Designing a nanobody against a Klosneuvirinae riboflavin kinase

The target is riboflavin kinase from Klosneuvirinae, possibly a single domain of the protein: MEFPIRTSGVVIHGFGRGSKQLGFPTANLDIHIDNCDNGVFYGYANLPNEPKQKMVMSIGNNPHFENINKTYEVHILKNYDNDFYGEILTIEILGKIRDMKKFNSLDELIKAIEEDIEYAINKLNIKI

The starting binder is a nanobody of 122 residues: QVQLVESGGGLVQPGGSLRLSCAASGFDISIGIVGWYRQAPGKQRELVARFTSSGRTNYADSVKGRFTISGDNAKNTVYLQMNSLKPEDTAVYYCNALEPSGDGPWGVDEYWGQGTQVTVSS

The two are predicted to dock like this:
Amino acid sequence: MEFPIRTSGVVIHGFGRGSKQLGFPTANLDIHIDNCDNGVFYGYANLPNEPKQKMVMSIGNNPHFENINKTYEVHILKNYDNDFYGEILTIEILGKIRDMKKFNSLDELIKAIEEDIEYAINKLNIKI
Amino acid sequence: QVQLVESGGGLVQPGGSLRLSCAASGFDISIGIVGWYRQAPGKQRELVARFTSSGRTNYADSVKGRFTISGDNAKNTVYLQMNSLKPEDTAVYYCNALEPSGDGPWGVDEYWGQGTQVTVSS
């Protein structure tokens, strides 16, 4: 993959996954990125006419057999009062944090997500 | 196949107690997050209590001090001890479980039980 990658897509409903219940709400994007790896990525995201915000992004496999396409999930490092399904989200992907990893417990997954966020913040804060 | 089976619901007078059980199969309660939600007629489903594999608990403000969530790893069962029950605790109580999935870097699978009715009435 060659960075940066800039694209926009409609925010759609996810496949009923529970990451929001873990405190990491995500926006699922209806997009396609050619030749992309699975993994966790960092960069920026913005809604129309809004300043860009730091984000972390998960790219993974679609869990349903009818959909072999990838899933694109964005966690924006800003709290929003309302959902924005149907809005267009613009993203700029600047780098990869890690590959996919299997977890033996949900606590390990939560810790890994927290580390992903910290990595992204550190990388993005050194850009001036 | 993951199954969550709730039991222990019933009719109880105000001030009484009940103990709900959530027996899990195909899911290891020691590695996931297991919790209880409730839904009263005409209301949205709300979190009651949640227990993490790290031993943290989280309770709704309305039940703090009255309800206790606990687990028995040997029986793969999670309990909700409900004391000092009030009419407003009347609801269907659902067991909920979360575990890691292999589908993506943040993958989580979610499971629900069928629910057990709790009715607090004189």

Numbering runs sequentially along each chain, without an antibody numbering scheme. Nothing here has been assayed: all structures and effects on binding are a model's predictions.

The site combines strands, loops and helices. The binder's CDR3 lays Pro105 and Trp106 against target strands that include Val40 and Val56 to Ile59. CDR1 and CDR2 meet the target helix bearing Leu106 and Asp107, while binder Tyr37, Arg50 and Glu110 hydrogen bond to target Gln21. Each variant is made from, and compared with, the best design so far, called the template. Substitutions always refer to the binder.

What does Asn96→Lys + Pro100→Trp + Asp103→His do in CDR3?

Result: Predicted affinity falls sharply, and the model cannot place the variant reliably. In the template, Asn96 grazes target Gln21, Pro100 rests against target Phe103, Ser105 and Leu106, and Asp103 has a salt bridge to target Arg17 and a backbone hydrogen bond to Asn61. A bulky indole in place of proline could disturb both fit and loop shape, but no single substitution can be blamed. The starting design remains the template.

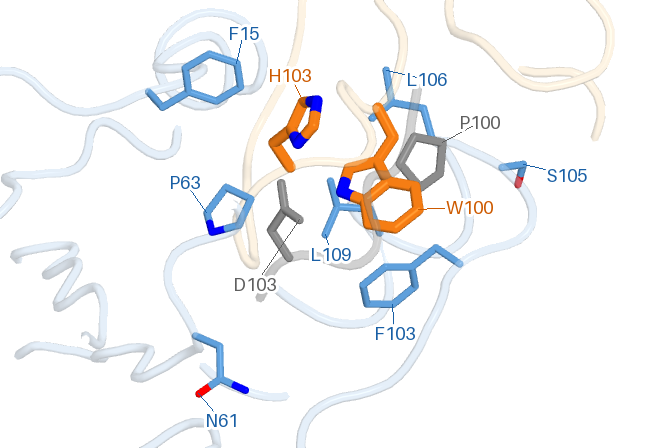
Pro100→Trp and Asp103→His near target Asn61, Pro63, Phe103 and Leu106, with old side chains gray, new ones orange and target residues blue. Here and below, any dashes link polar atoms that lie close in one sampled model; some don't hold up in repeat predictions, and the text doesn't count them.

How does Ser54→Trp + Pro105→Lys + Val108→Tyr fare?

Result: The combination is expected to hurt badly, and no dependable pose emerges. Before the change, Ser54 in CDR2 hydrogen bonds through its backbone to target Asp107. Pro105 nestles among target Gly39, Val40, Ser58, Ile59 and Met100, and Val108 touches target Gly18 and Leu106. Each replacement is larger, so crowding is a plausible cause, though their effects cannot be separated. None is kept.

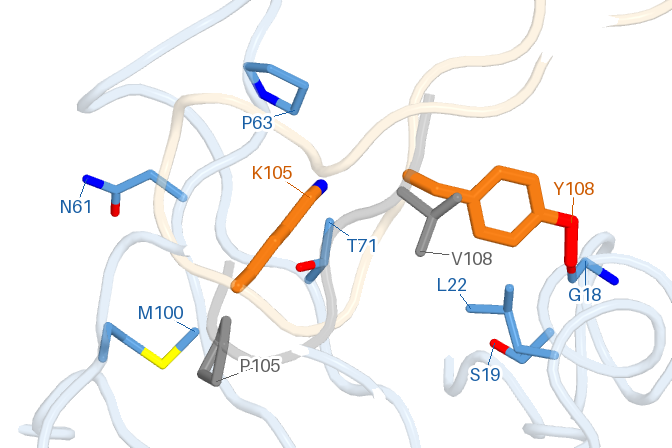
Pro105→Lys and Val108→Tyr with target Gly18, Leu22, Asn61 and Met100.

What comes of Ile33→Met in CDR1?

Result: Predicted affinity rises. Methionine lies against target Leu106, as isoleucine did, and the visible differences are in CDR2. There Thr52 gains a hydrogen bond to target Asp107, Thr52 and Ser54 settle against that residue, and Ser53 gives up its own bond to it. A flexible, unbranched side chain may let the two loops sit better on the helix. This variant becomes the template.

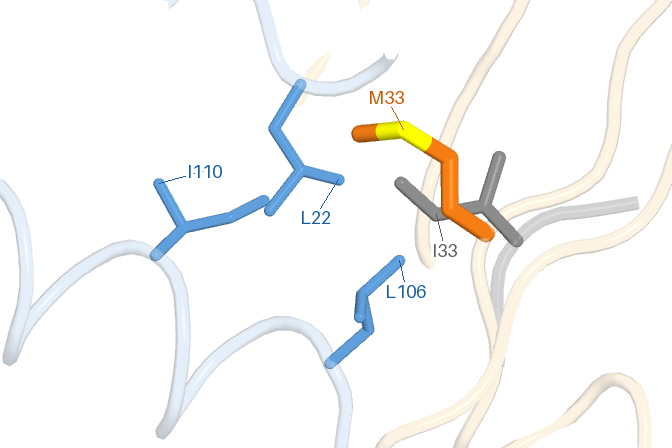
Ile33→Met with target Leu22, Leu106 and Ile110.

What about Gly32→Trp, next door?

Result: Predicted affinity drops steeply, with no trustworthy pose to inspect. Gly32 only brushes target Leu106, but it lies between Ile31 and Met33, which both engage that leucine. There is probably too little room here for the largest side chain. Glycine stays.

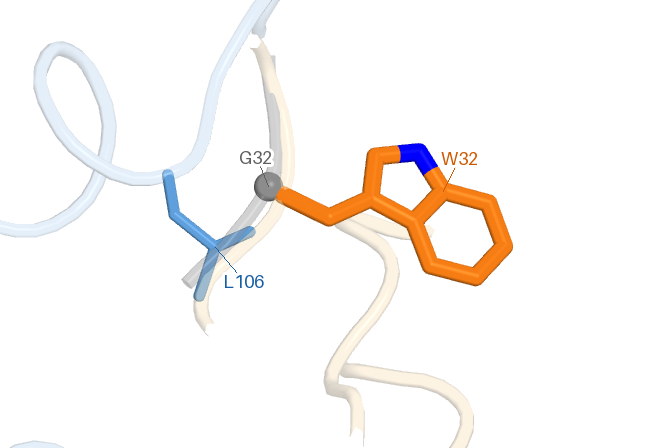
Gly32→Trp beside target Leu106.

And Gly32→Asn at the same position?

Result: Predicted affinity is about unchanged. Asparagine hydrogen bonds to the backbone of target Leu106, so a modest side chain evidently fits. Meanwhile binder Arg56 loses its salt bridge to target Asp107 and its contact with Ile110, and Ser54 lies less snugly against Asp107. Gain and losses may cancel, and the template stands.

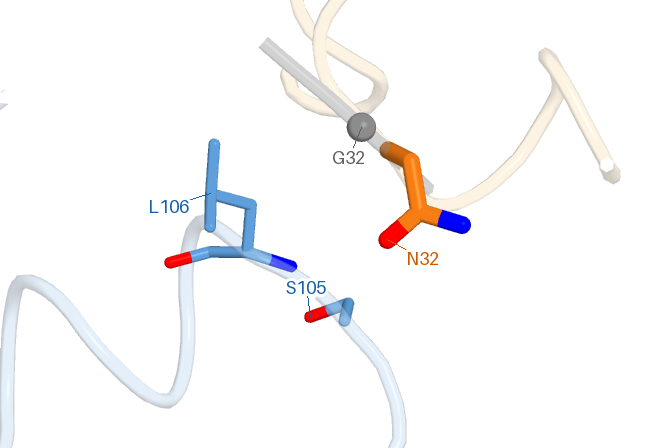
Gly32→Asn with target Ser105 and Leu106.

What is the effect of Thr52→Val in CDR2?

Result: This is expected to hurt greatly, and the model no longer settles on a complex. Threonine both touches target Asp107 and hydrogen bonds to it. Valine has nearly the same shape but carries a methyl in place of the hydroxyl, which suggests that the carboxylate needs a polar partner here. Thr52 is retained.

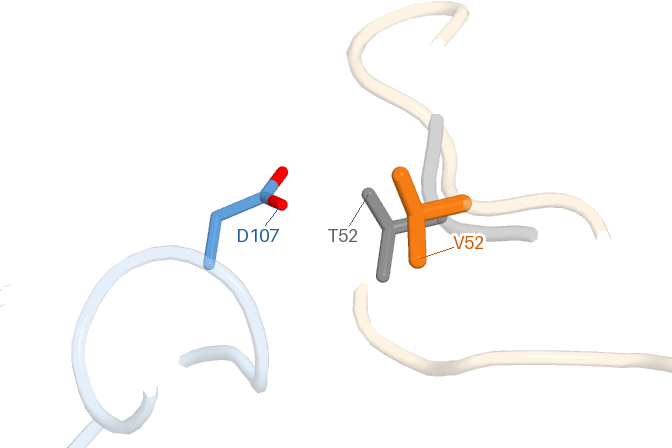
Thr52→Val beside target Asp107.

What follows from Ser54→Gly?

Result: Predicted affinity falls. Glycine preserves the backbone hydrogen bond to target Asp107 but loses serine's side-chain bond and close fit. Farther off, CDR3 loses its backbone bonds to target Asn61 and Arg98, and Pro105 parts from target Gly39. The hydroxyl may help steady the binder as a whole in this template, which is left as it is.

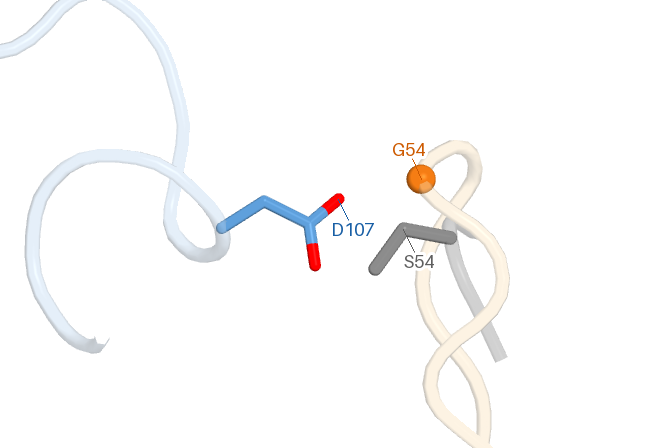
Ser54→Gly beside target Asp107.

How does the binder respond to Ser101→Thr in CDR3?

Result: Predicted affinity falls a long way. Neither residue has a lasting contact with the target, yet the pose shifts. Binder Asp103 loses its backbone bond to target Asn61, and Pro105 loses both its bond to target Arg98 and its contact with Gly39. Direct contacts at position 101 do not explain this; a branched side chain may favor a different loop shape. Serine stays.

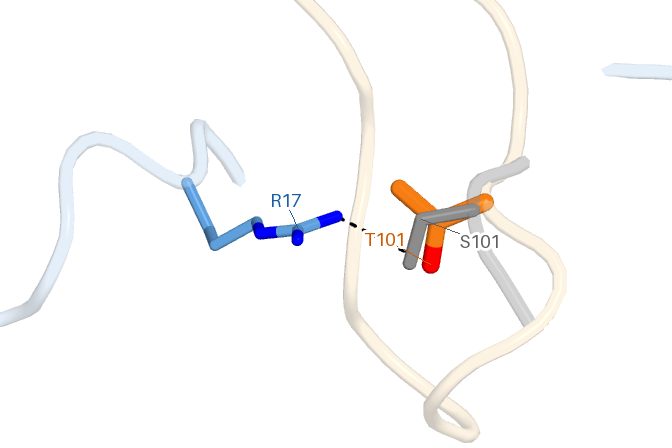
Ser101→Thr near target Arg17.

What happens with Arg56→Ile in CDR2?

Result: Little change in affinity is predicted. Arginine forms salt bridges with target Asp107 and Glu114 and lies along Ile110, whereas isoleucine only skims Asp107. Binder Met33 picks up target Leu22, while contacts of Ser54, Leu98 and Val108 loosen. The salt bridges may be worth less than they appear, as is common for charges exposed to water. The template keeps arginine.

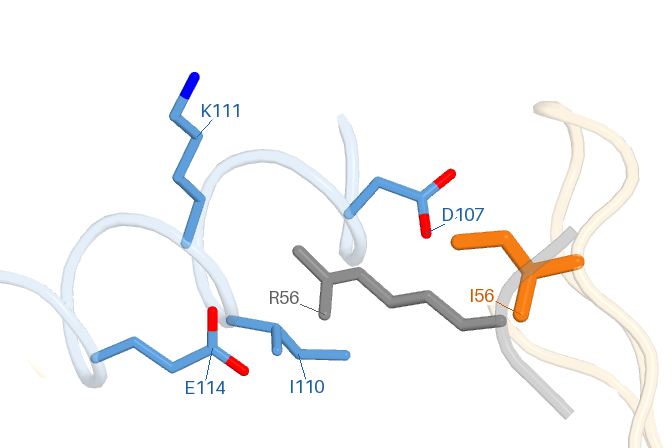
Arg56→Ile with target Asp107, Ile110, Lys111 and Glu114.

What does Gly102→Tyr do in CDR3?

Result: It is expected to help. Glycine scarcely reaches target Met100, while tyrosine spreads over the target loop of Met100, Lys101 and Lys102. An aromatic ring suits methionine and the hydrocarbon stems of lysines, so the benefit probably comes from covering more surface. Tyr102 joins Met33 in the template.

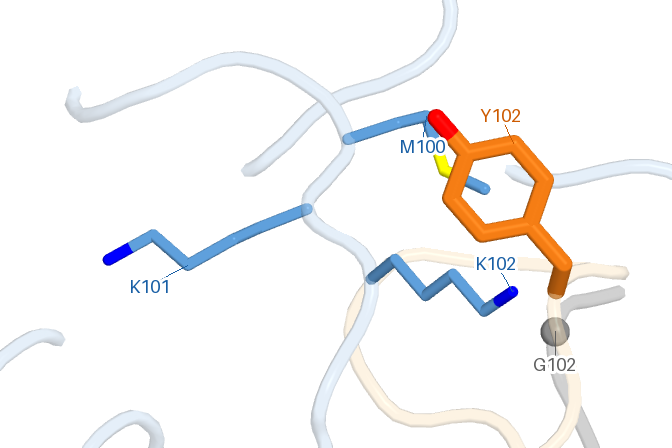
Gly102→Tyr with target Met100, Lys101 and Lys102.

How does Ser54→Gly + Arg56→Trp + Val108→Ile compare?

Result: Predicted affinity holds roughly level. Gly54 retains only the backbone bond to target Asp107, and Trp56 trades arginine's salt bridges for a glancing touch on that residue. Ile108 still meets target Gly18 and Gln21 but no longer Leu22. Ser54→Gly alone was expected to hurt, so its companions or the newer template may compensate, though the contacts do not show how. The variant is not adopted.

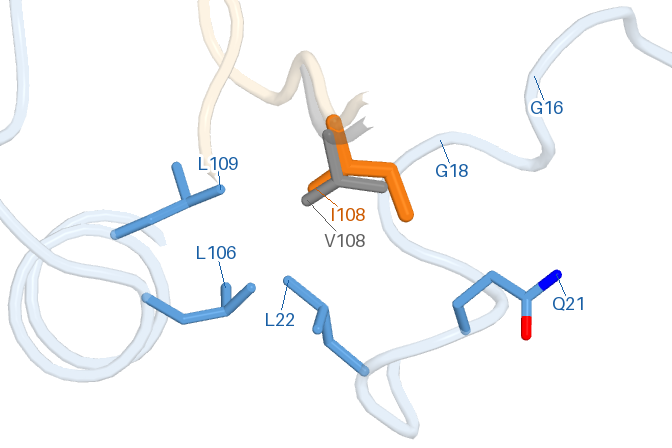
Val108→Ile, one substitution in this variant, with target Gly18, Gln21, Leu22 and Leu106.

What is the outcome of Leu98→Ala in CDR3?

Result: A large fall in affinity is predicted. Leucine fits against both target Gln21 and Leu106, spanning two helical parts of the site, and alanine hardly reaches either. Binder Met33 gains a contact with target Leu22, but that apparently cannot replace the missing hydrophobic bulk. Leu98 is kept.

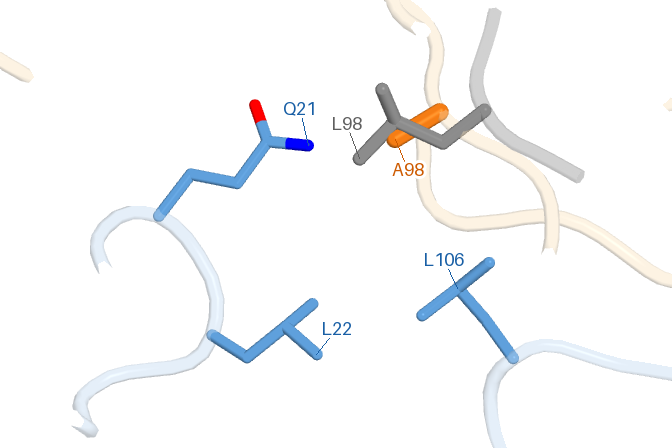
Leu98→Ala with target Gln21, Leu22 and Leu106.

What comes of Ile31→Leu + Glu99→Phe + Asp103→Val?

Result: Predicted affinity rises. In CDR1, Leu31 keeps isoleucine's contact with target Ser105 and its backbone bond to Leu106. In CDR3, Phe99 is as marginal to target Leu106 as glutamate was, and Val103 preserves the backbone bond to target Asn61 while losing contact with Pro63. Binder Pro100 newly reaches target Leu109. These small differences do not clearly explain the gain, and this variant alone cannot assign it. All three substitutions enter the template.

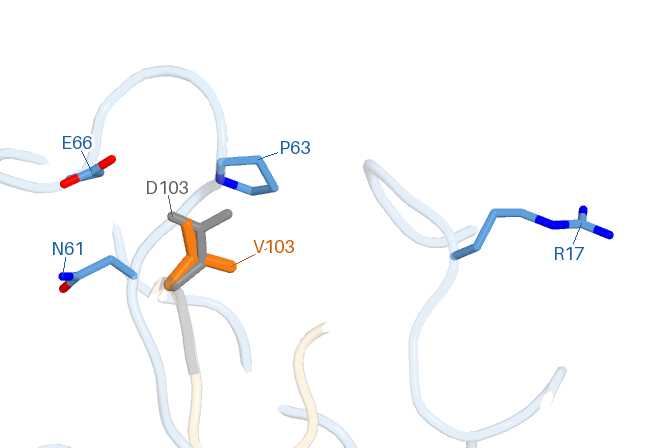
Asp103→Val, one substitution in this variant, with target Arg17, Asn61, Pro63 and Glu66.

What about Asp109→Asn in CDR3?

Result: Predicted affinity stays about where it was. Asp109 formed a salt bridge with target Arg17 in the starting design but has no persistent contact in this template, and asparagine merely grazes that arginine. The charge seems to matter little here. Aspartate remains.

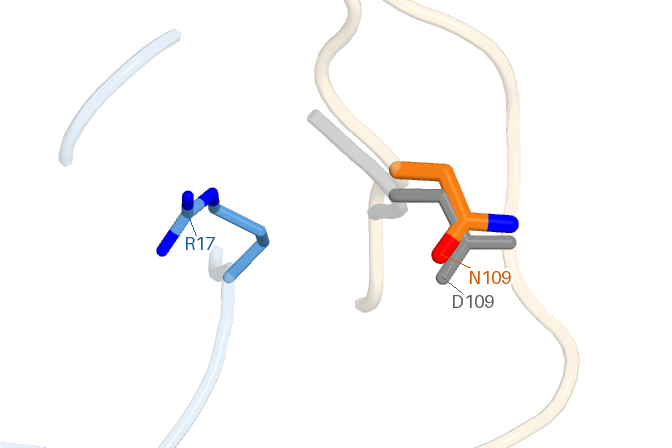
Asp109→Asn near target Arg17.

What does Leu31→Ile, a return to the starting residue, do?

Result: The reversion is expected to hurt severely. Isoleucine still touches target Ser105 but loses the backbone bond to Leu106, and binder Thr52 and Ser54 loosen their hold on target Asp107. This isolates Leu31 as important in the present template. Isoleucine made that backbone bond in earlier designs, so its branching near the backbone may be awkward only alongside the other substitutions. Leucine stays.

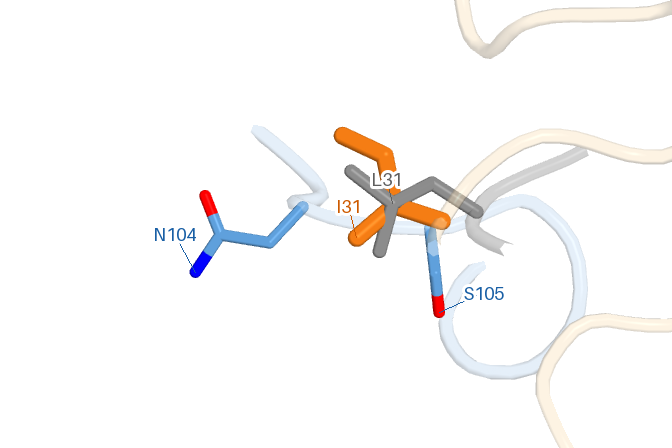
Leu31→Ile with target Asn104 and Ser105.

How does Leu98→Gly fare?

Result: Predicted affinity falls heavily. Glycine loses target Gln21 and keeps only a faint touch on Leu106. Binder Val108 gains contact with that leucine but leaves target Arg17, and Ser54 eases away from target Asp107. As with alanine, the likely cause is a gap where leucine filled the interface. The template is unchanged.

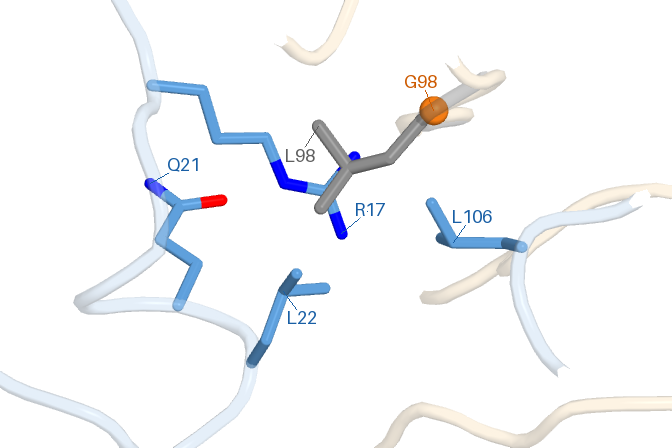
Leu98→Gly with target Arg17, Gln21, Leu22 and Leu106.

What happens with Arg56→Ser?

Result: This substitution is expected to hurt. Serine makes no stable contact where arginine reached target Asp107, Ile110 and Glu114, and hydrogen bonds from binder Thr52 and Ser54 to Asp107 also disappear. Since isoleucine was tolerated in an earlier template, as was tryptophan in a combination, lost charge alone is an unlikely explanation. Bulk at this position may support the neighboring bonds. Arginine is retained.

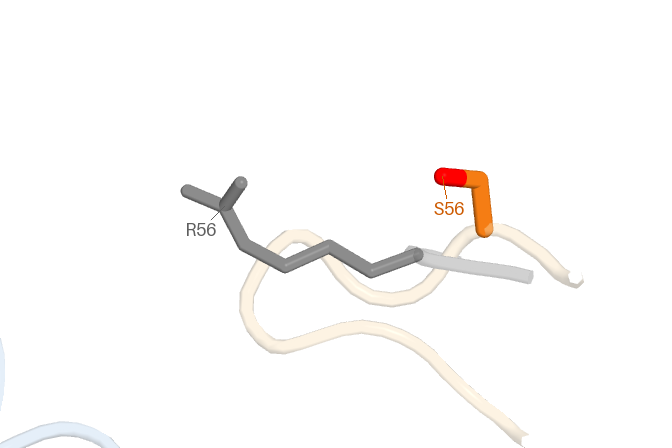
Arg56→Ser, with the old binder laid onto the new pose and no target residue near enough to be drawn.

The best design carries Ile31→Leu + Ile33→Met + Glu99→Phe + Gly102→Tyr + Asp103→Val. Its predicted affinity is far above the starting design's, and its interface is modelled with confidence.

Its sequence is: QVQLVESGGGLVQPGGSLRLSCAASGFDISLGMVGWYRQAPGKQRELVARFTSSGRTNYADSVKGRFTISGDNAKNTVYLQMNSLKPEDTAVYYCNALFPSYVGPWGVDEYWGQGTQVTVSS

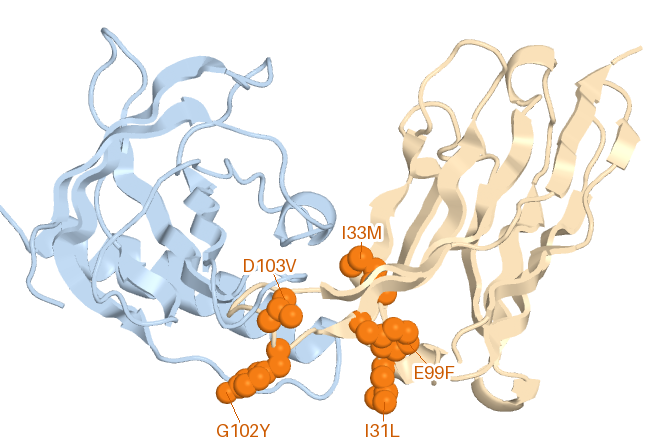
The final complex, with the target pale blue, the binder pale orange and side chains that differ from the start as orange spheres.

What does this target want from a binder?

The predictions favor hydrophobic cover around target Leu106, from binder Met33, Leu98 and Pro100, with Leu31 bonding to its backbone. Beside it, target Asp107 is best served by small hydroxyl side chains at binder positions 52 and 54, especially Thr52. Position 56 appears to need some bulk more than a charge. An aromatic ring at 102 suits the target loop from Met100 to Lys102.

In the modelled complex, binder Pro105 and Trp106 lie against the target's strands, with Trp106 hydrogen bonding to target Asp116, while binder Arg50 and Glu110 hold target Gln21. Their individual contributions are untested. Phe99 and Val103 belong to the favored design but have no separate evidence, and the charge at 109 seems dispensable.

The predictions argue against shrinking Leu98, removing the hydroxyl at 52, or placing tryptophan at 32 or serine at 56. Both combinations that replaced a CDR3 proline with a large residue also fared poorly. Even conservative swaps deserve caution, since threonine at 101 and, in the final background, isoleucine at 31 are each expected to cost much of the binding.